# A helical minibinder against a Streptomyces ricin B lectin domain

The site on this ricin B lectin domain-containing protein from Streptomyces poses a mixed chemical problem. Glycines, prolines, a leucine and a phenylalanine lie among polar and charged residues, so a binder must cover nonpolar surface while accommodating groups that prefer water. The structures and binding outcomes below are plausible computational estimates, and none has been measured.

Target: MNTVPTTTKRLRATVACVLLAAGLATATATHEADAAPTSALDSVQSFRNDATSACLDDSEHGIRTYTCLGNDHQKWNVHRWADGTRELRNINTGRCLTGSPGGKVAPYPCDKAKDQSWIVHRYPDGAVELKNQQTGLCLDDSPSHHLRTFPCGTHTQKSPYQTWR

Starting binder: MSEEDERELKEFLKFLKDYREEALKGGGGLSPPEVLEEELELFRNYLEWMRERRERRRREREEAKQ

A model of the two together, with the target as the first chain:
């Protein structure tokens, strides 16, 4: 089944009695922050693309990949939601990594929407794939297309365009 | 449909075309029917994104009246 139920019931921790469960198991997890302190769910990371060796960057120039400089424009607060997805908020700008259906990536004020939530797949070598929860597209960098999101590769063949360290 | 919405739709349709062309060159492991299924899922996600964006705009207008 390649469809993800998009009902609003997936966005909140409600009583486990999803009353729509007349014969259907709704394995819906709401996007809800844990009651624990946010610092326990947060880490600061940078993201270097395996194909381009460039770092995810947000600034007055907008979001892009750029020469890795180790500055706050290239550091991201990674917050883990209860459903295991992540928010990436830029340390310098305070803006969130956001994807749209046409493959564009943009920095927007953080609003906890699904287009700012990223599903992480971690490879054994430590590289990660970042798949947008709303669009189903993976964060992707290349010399020819630059920073974008694009349909994810299979996990049996790690794509260096879609893996980040 | 607004001018912004029309522009976004055109950009999305170009994105789908580019994906289809790349996927059908082979090497990606998907058969043509599987590529079609992926395109349909991407379009479904586009429609849901548009719906949620319209709701967000409506909510912002209501909040601005307060």
């Amino acid at each position: 089944m390649n469809t993800v139920p998009t009902t609003t019931k997936r966005l909140r921790a409600t009583v486990a009695c999803v009353l729509l469960a007349a014969g259907l198991a709704t394995a819906t997890a709401t996007h809800e922050a844990d009651a624990a302190p946010t610092s326990a769910l947060d880490s600061v990371q940078s993201f270097r693309n395996d194909a381009t060796s460039a770092c995810l960057d947000d600034s007055e120039h907008g979001i892009r990949t750029y020469t890795c400089l180790g500055n706050d424009h290239q550091k991201w607060n990674v917050h883990r939601w209860a459903d295991g997805t992540r928010e990436l908020r830029n340390i310098n700008t305070g803006r969130c990594l956001t994807g749209s259906p046409g493959g564009k990536v943009a920095p927007y004020p953080c609003d906890k929407a699904k287009d700012q939530s990223w599903i992480v797949h971690r490879y054994p070598d430590g590289a990660v794939e970042l798949k947008n929860q709303q669009t189903g597209l993976c964060l992707d960098d290349s010399p020819s297309h630059h920073l974008r999101t694009f349909p994810c590769g299979t996990h049996t063949q790690k794509s260096p365009y879609q893996t980040w360290r | 449909m607004s001018e912004e919405d029309e522009r976004e739709l055109k950009e999305f349709l170009k994105f789908l075309k580019d994906y289809r062309e790349e996927a059908l060159k082979g090497g990606g492991g998907l058969s043509p029917p599987e590529v079609l299924e992926e395109e349909l899922e991407l379009f479904r996600n586009y429609l849901e994104w548009m719906r949620e964006r319209r709701e967000r705009r409506r909510r912002e207008r209501e909040e601005a009246k307060q």

The 66-residue binder contacts the target with two helices. Every change is made in the binder, and each mutant is built from and compared with the incumbent, the best design so far, initially the starting binder.

## The nonpolar patch and its polar rim

Changing F to V at position 12 and F to E at position 15 is predicted to reduce affinity sharply. In the incumbent's first helix, F12 rests on target P101, while F15 covers target G102, G103, L137, F150 and P151. The mutant cannot be placed reliably, plausibly because valine offers less surface and glutamate brings charge to a nonpolar patch.

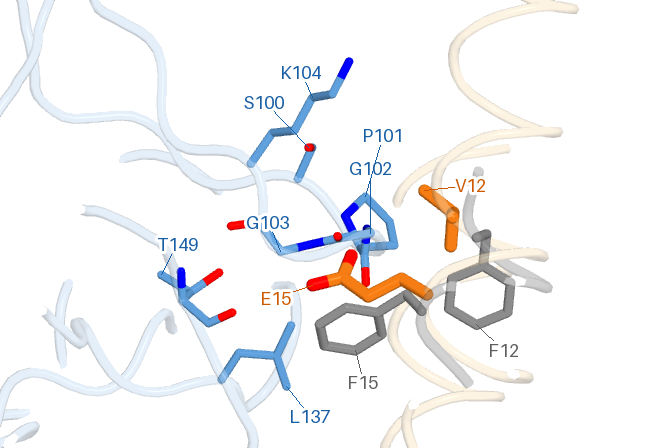
F to V at 12 and F to E at 15 near target P101, G102 and L137, overlaid on the incumbent's pose, with old side chains gray, new ones orange and target residues blue. In every panel, a dashed line is a polar contact in that particular model; the text goes by what most predictions agree on, which may be fewer bonds.

The binder with E to Y at position 37 and N to T at position 45, both in the second helix, greatly underperforms the incumbent in prediction. Its placement is uncertain. Binder E37 has no persistent contact, whereas N45 lies against target T135 and hydrogen bonds to its backbone, which the shorter threonine may not reach.

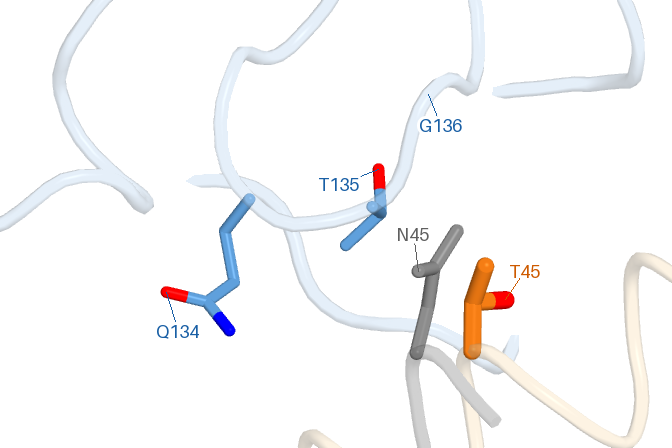
N to T at 45 beside target Q134, T135 and G136.

For E to H at position 38 with E to A at position 48, the predicted result is a major setback. These second-helix glutamates only graze target P151 and Q134, respectively. Such light contacts do not explain why the model finds no dependable arrangement.

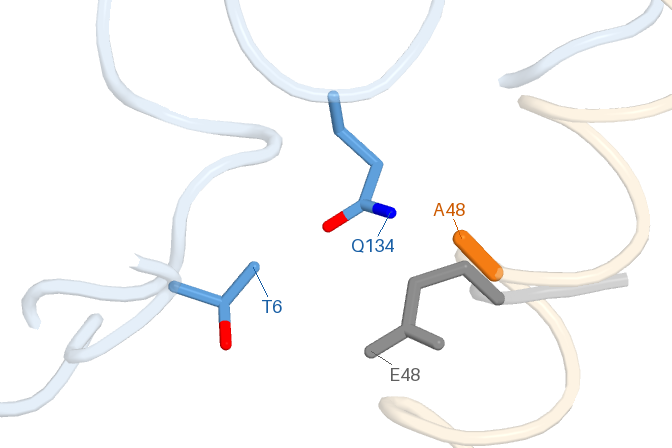
E to A at 48 with target T6 and Q134.

With E to Q at position 11 and Y to D at position 19, the binder is expected to bind far more weakly than the incumbent. Binder E11 forms a salt bridge with target K104, and Y19 lies on target F150 and P151. Neutralizing the first and replacing the second's ring with a small acid could each contribute to the unresolved binding mode.

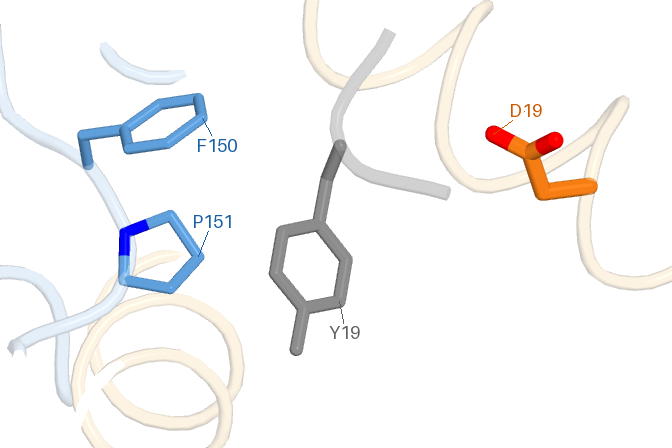
Y to D at 19 near target F150 and P151, overlaid on the incumbent's pose.

The mutant combining F to S at position 12 and E to D at position 38 is modelled as a much looser binder, without a reliable position. Serine cannot cover target P101 as phenylalanine does, which seems a likelier cause than shortening an acid that only brushes target P151.

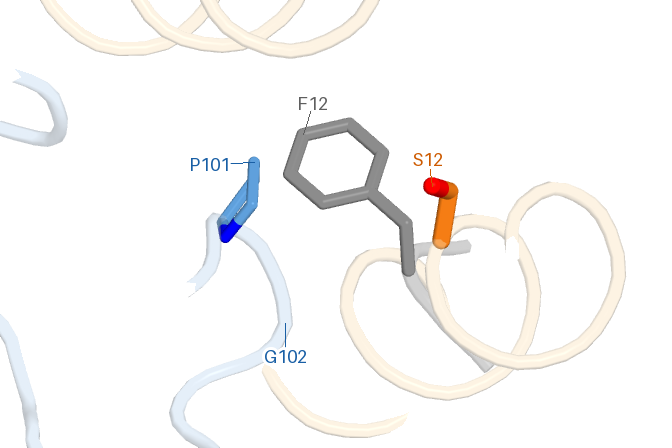
F to S at 12 near target P101 and G102, overlaid on the incumbent's pose.

For F to Y at position 15 with E to N at position 48, the computed verdict is strongly detrimental. No convincing complex emerges. Tyrosine's hydroxyl may be poorly accommodated on the patch around target L137 and F150, although the accompanying change near target Q134 could also matter.

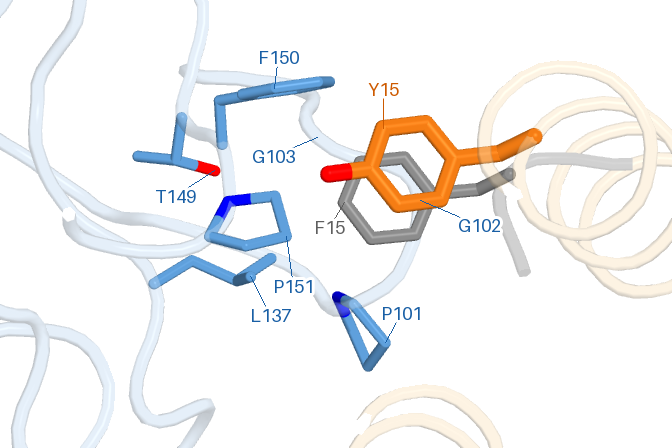
F to Y at 15 among target G102, G103, L137, F150 and P151.

## The second helix and its neighbors across the interface

Changing E to F at position 48 and R to Q at position 56 is predicted to lower affinity greatly, leaving the binder's placement unsettled. Binder R56 forms salt bridges with target D111 and D115, which neutral glutamine cannot reproduce. Phenylalanine also puts a bulky ring where glutamate just reaches polar target Q134.

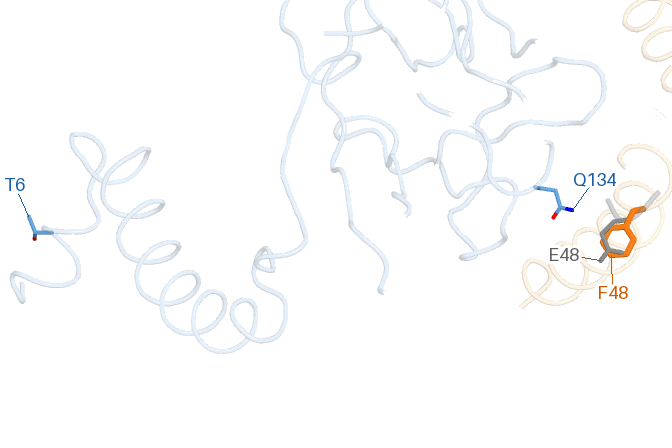
E to F at 48 with target T6 and Q134.

The binder with E to Y at position 41 and N to T at position 45 falls far short of the incumbent in the model, again without a trustworthy fit. Binder E41 has no lasting contact. The recurrence of threonine points toward N45's hydrogen bond to target T135, without isolating it.

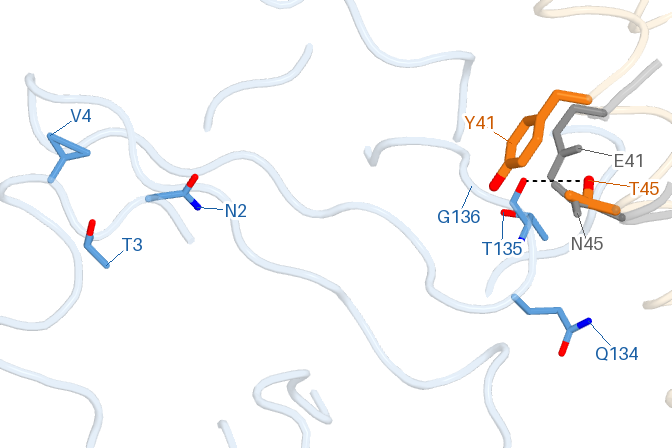
E to Y at 41 and N to T at 45 with target N2 to V4 and Q134 to G136.

For E to A at position 38 with W to Y at position 49, the prediction is a setback. Alanine gives up the faint contact with target P151, while tyrosine retains tryptophan's partners, target S100, P101 and Q134. The smaller ring may cover them less fully.

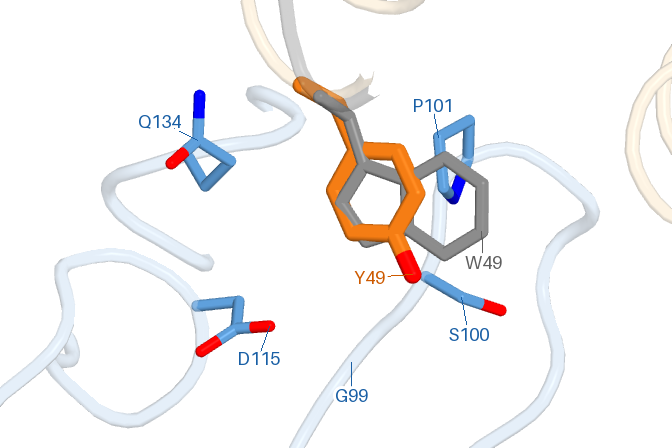
W to Y at 49 beside target S100, P101, D115 and Q134.

With F to Y at position 12 and E to Y at position 37, the binder is expected to bind much more weakly and has no well-defined orientation. An added hydroxyl may suit target P101 poorly, but tyrosine at the noncontacting position 37 also appeared in an earlier weak mutant, so the cause is ambiguous.

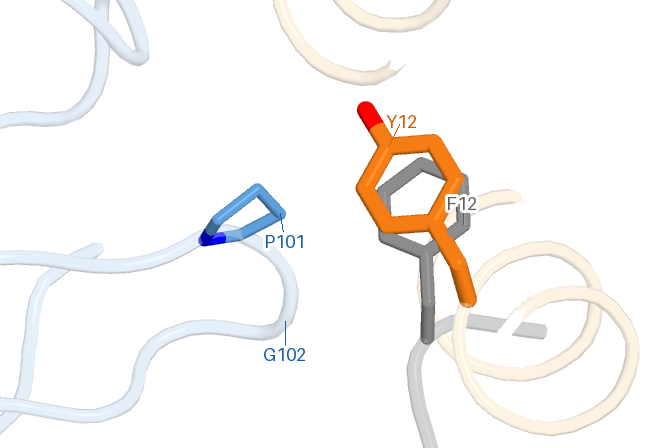
F to Y at 12 beside target P101 and G102.

## Packing around P101, L137 and P151

The mutant carrying N to F at position 45 and Y to L at position 46 is computed to be a far looser binder. Phenylalanine cannot make asparagine's side-chain hydrogen bond to target T135, and leucine removes a ring lying against target P101. Either could explain the lack of a credible docking arrangement.

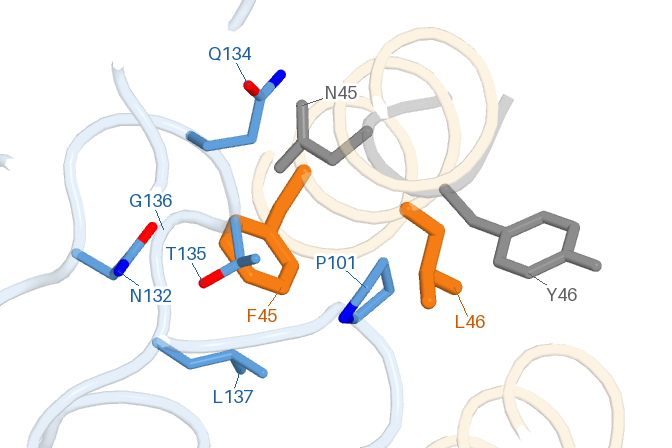
N to F at 45 and Y to L at 46 near target P101 and T135, overlaid on the incumbent's pose.

For F to L at position 12 with F to M at position 15, the predicted verdict is severely detrimental, and placement is unreliable. Both replacements are hydrophobic, suggesting that the surface from target P101 to F150 also demands a particular shape.

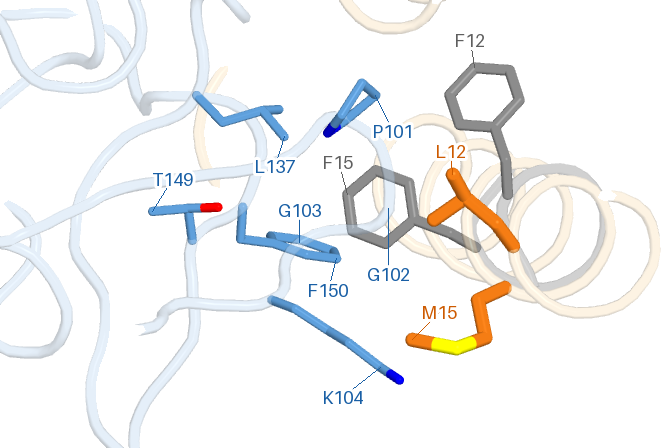
F to L at 12 and F to M at 15 near target P101, L137 and F150, overlaid on the incumbent's pose.

Changing Y to K at position 19 and Y to V at position 46 is predicted to weaken binding greatly. The incumbent's rings meet target F150 and P151 from position 19, and target P101 from position 46. Neither lysine nor valine offers that flat face, perhaps explaining why no clear binding mode remains.

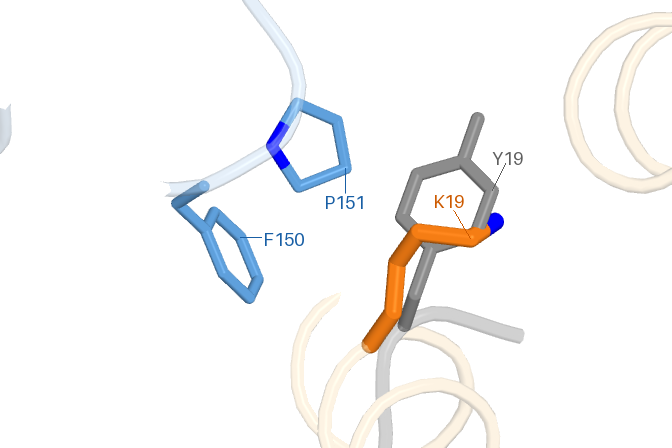
Y to K at 19 beside target F150 and P151.

## The charged end of the second helix

The binder with E to K at position 55 and E to L at position 60 is predicted to outbind the incumbent. Neither position steadily touches the target before or after, and binder E52 loses its salt bridge with target K114, so the contacts do not explain the gain. Removing acids near binder R56 might ease the approach to target D111 and D115. Both changes carry forward in the new incumbent.

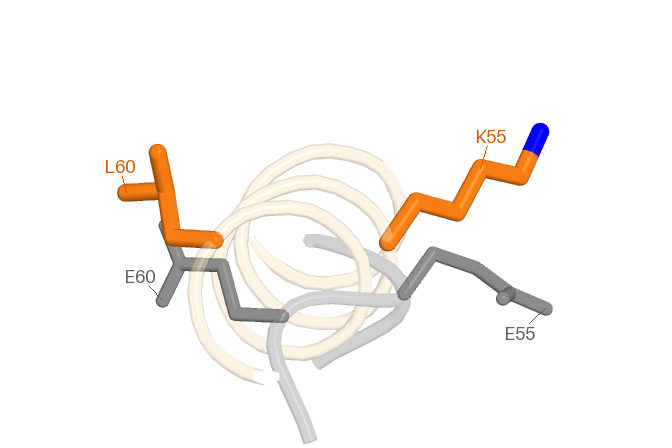
E to K at 55 and E to L at 60, with no target residue close enough to draw.

## The first helix and the surface around F150

For F to M at position 15 with N to G at position 45, the modelled result is a large setback, with no secure placement. Flexible methionine may fit the patch around target L137 poorly. Glycine removes the side chain that bonds to target T135 and tends to destabilize helices.

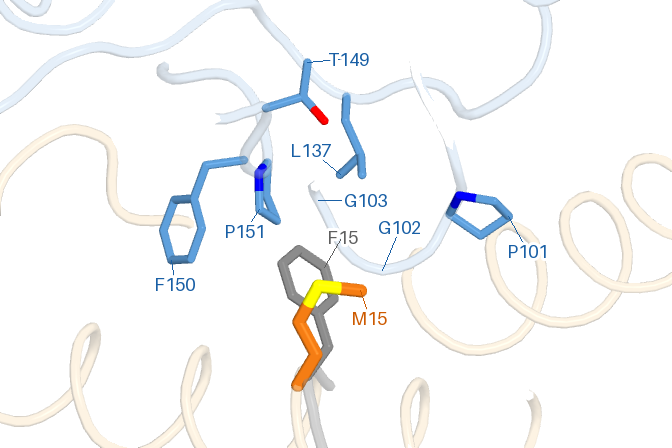
F to M at 15 near target G102, L137 and F150, overlaid on the incumbent's pose.

With Y to P at position 19 and E to R at position 38, the binder is expected to bind far more weakly than the incumbent. It sits differently, and neither new residue holds a target contact, whereas Y19 covered target F150 and P151 and E38 skimmed P151. Proline may also distort the first helix.

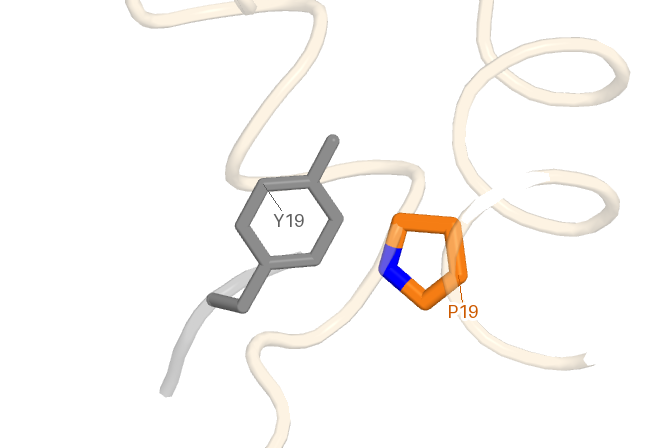
Y to P at 19, with the old binder overlaid on the new pose and no target residue close enough to draw.

The mutant with F to L at position 15 and D to E at position 18 is predicted to be a tighter binder than the incumbent. Leucine keeps contact with target G102, L137, F150 and P151, releasing G103. Where aspartate had no stable partner, the longer glutamate forms a salt bridge with target R148 and lies against F150. Elsewhere, binder E11 now packs against target K104, and binder W49 hydrogen bonds to target D115. The extra reach plausibly helps, though neither change is tested alone. Both are kept.

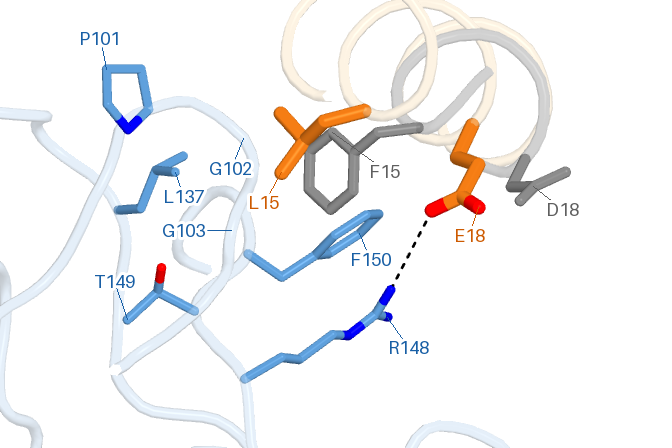
F to L at 15 and D to E at 18 near target G102, L137, R148 and F150.

## What the target asks of a binder

The best design carries L15, E18, K55 and L60. Its interface is modelled with confidence, and it is predicted to bind far better than the starting binder.

Final binder: MSEEDERELKEFLKLLKEYREEALKGGGGLSPPEVLEEELELFRNYLEWMRERRKRRRRLREEAKQ

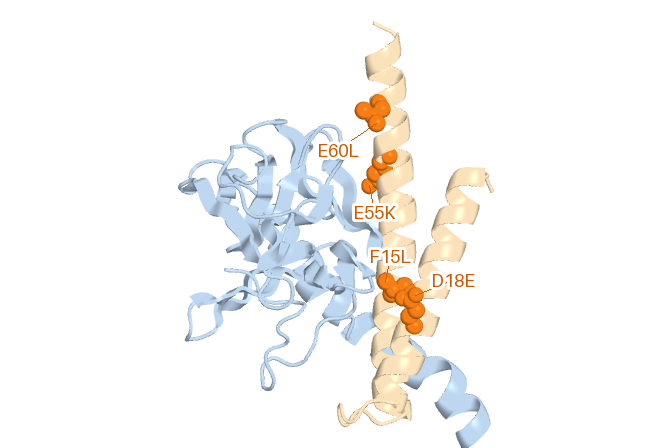
The final complex, with the target pale blue, the binder pale orange and side chains that differ from the start as orange spheres.

Because all changes come in pairs, preferences at single positions remain inferences. The predictions favor a nonpolar center, with binder F12, Y46 and W49 around target P101, L42 on target L137, and Y19 on target P151. Binder position 15 needs a well-fitting hydrophobic side chain: phenylalanine serves, as does leucine alongside E18, whereas methionine, tyrosine and glutamate appear only in much weaker mutants.

At the rim, the predictions favor binder N45 for the backbone of target T135, glutamates at 11 and 18 for target K104 and R148, and R56 for target D111 and D115. They argue against shrinking the rings around P101, putting charge on the nonpolar patch, or placing proline or glycine at helical contacts. Even the lightly contacting binder E38 and E48 merit caution, since every mutant that alters them is predicted to bind more weakly.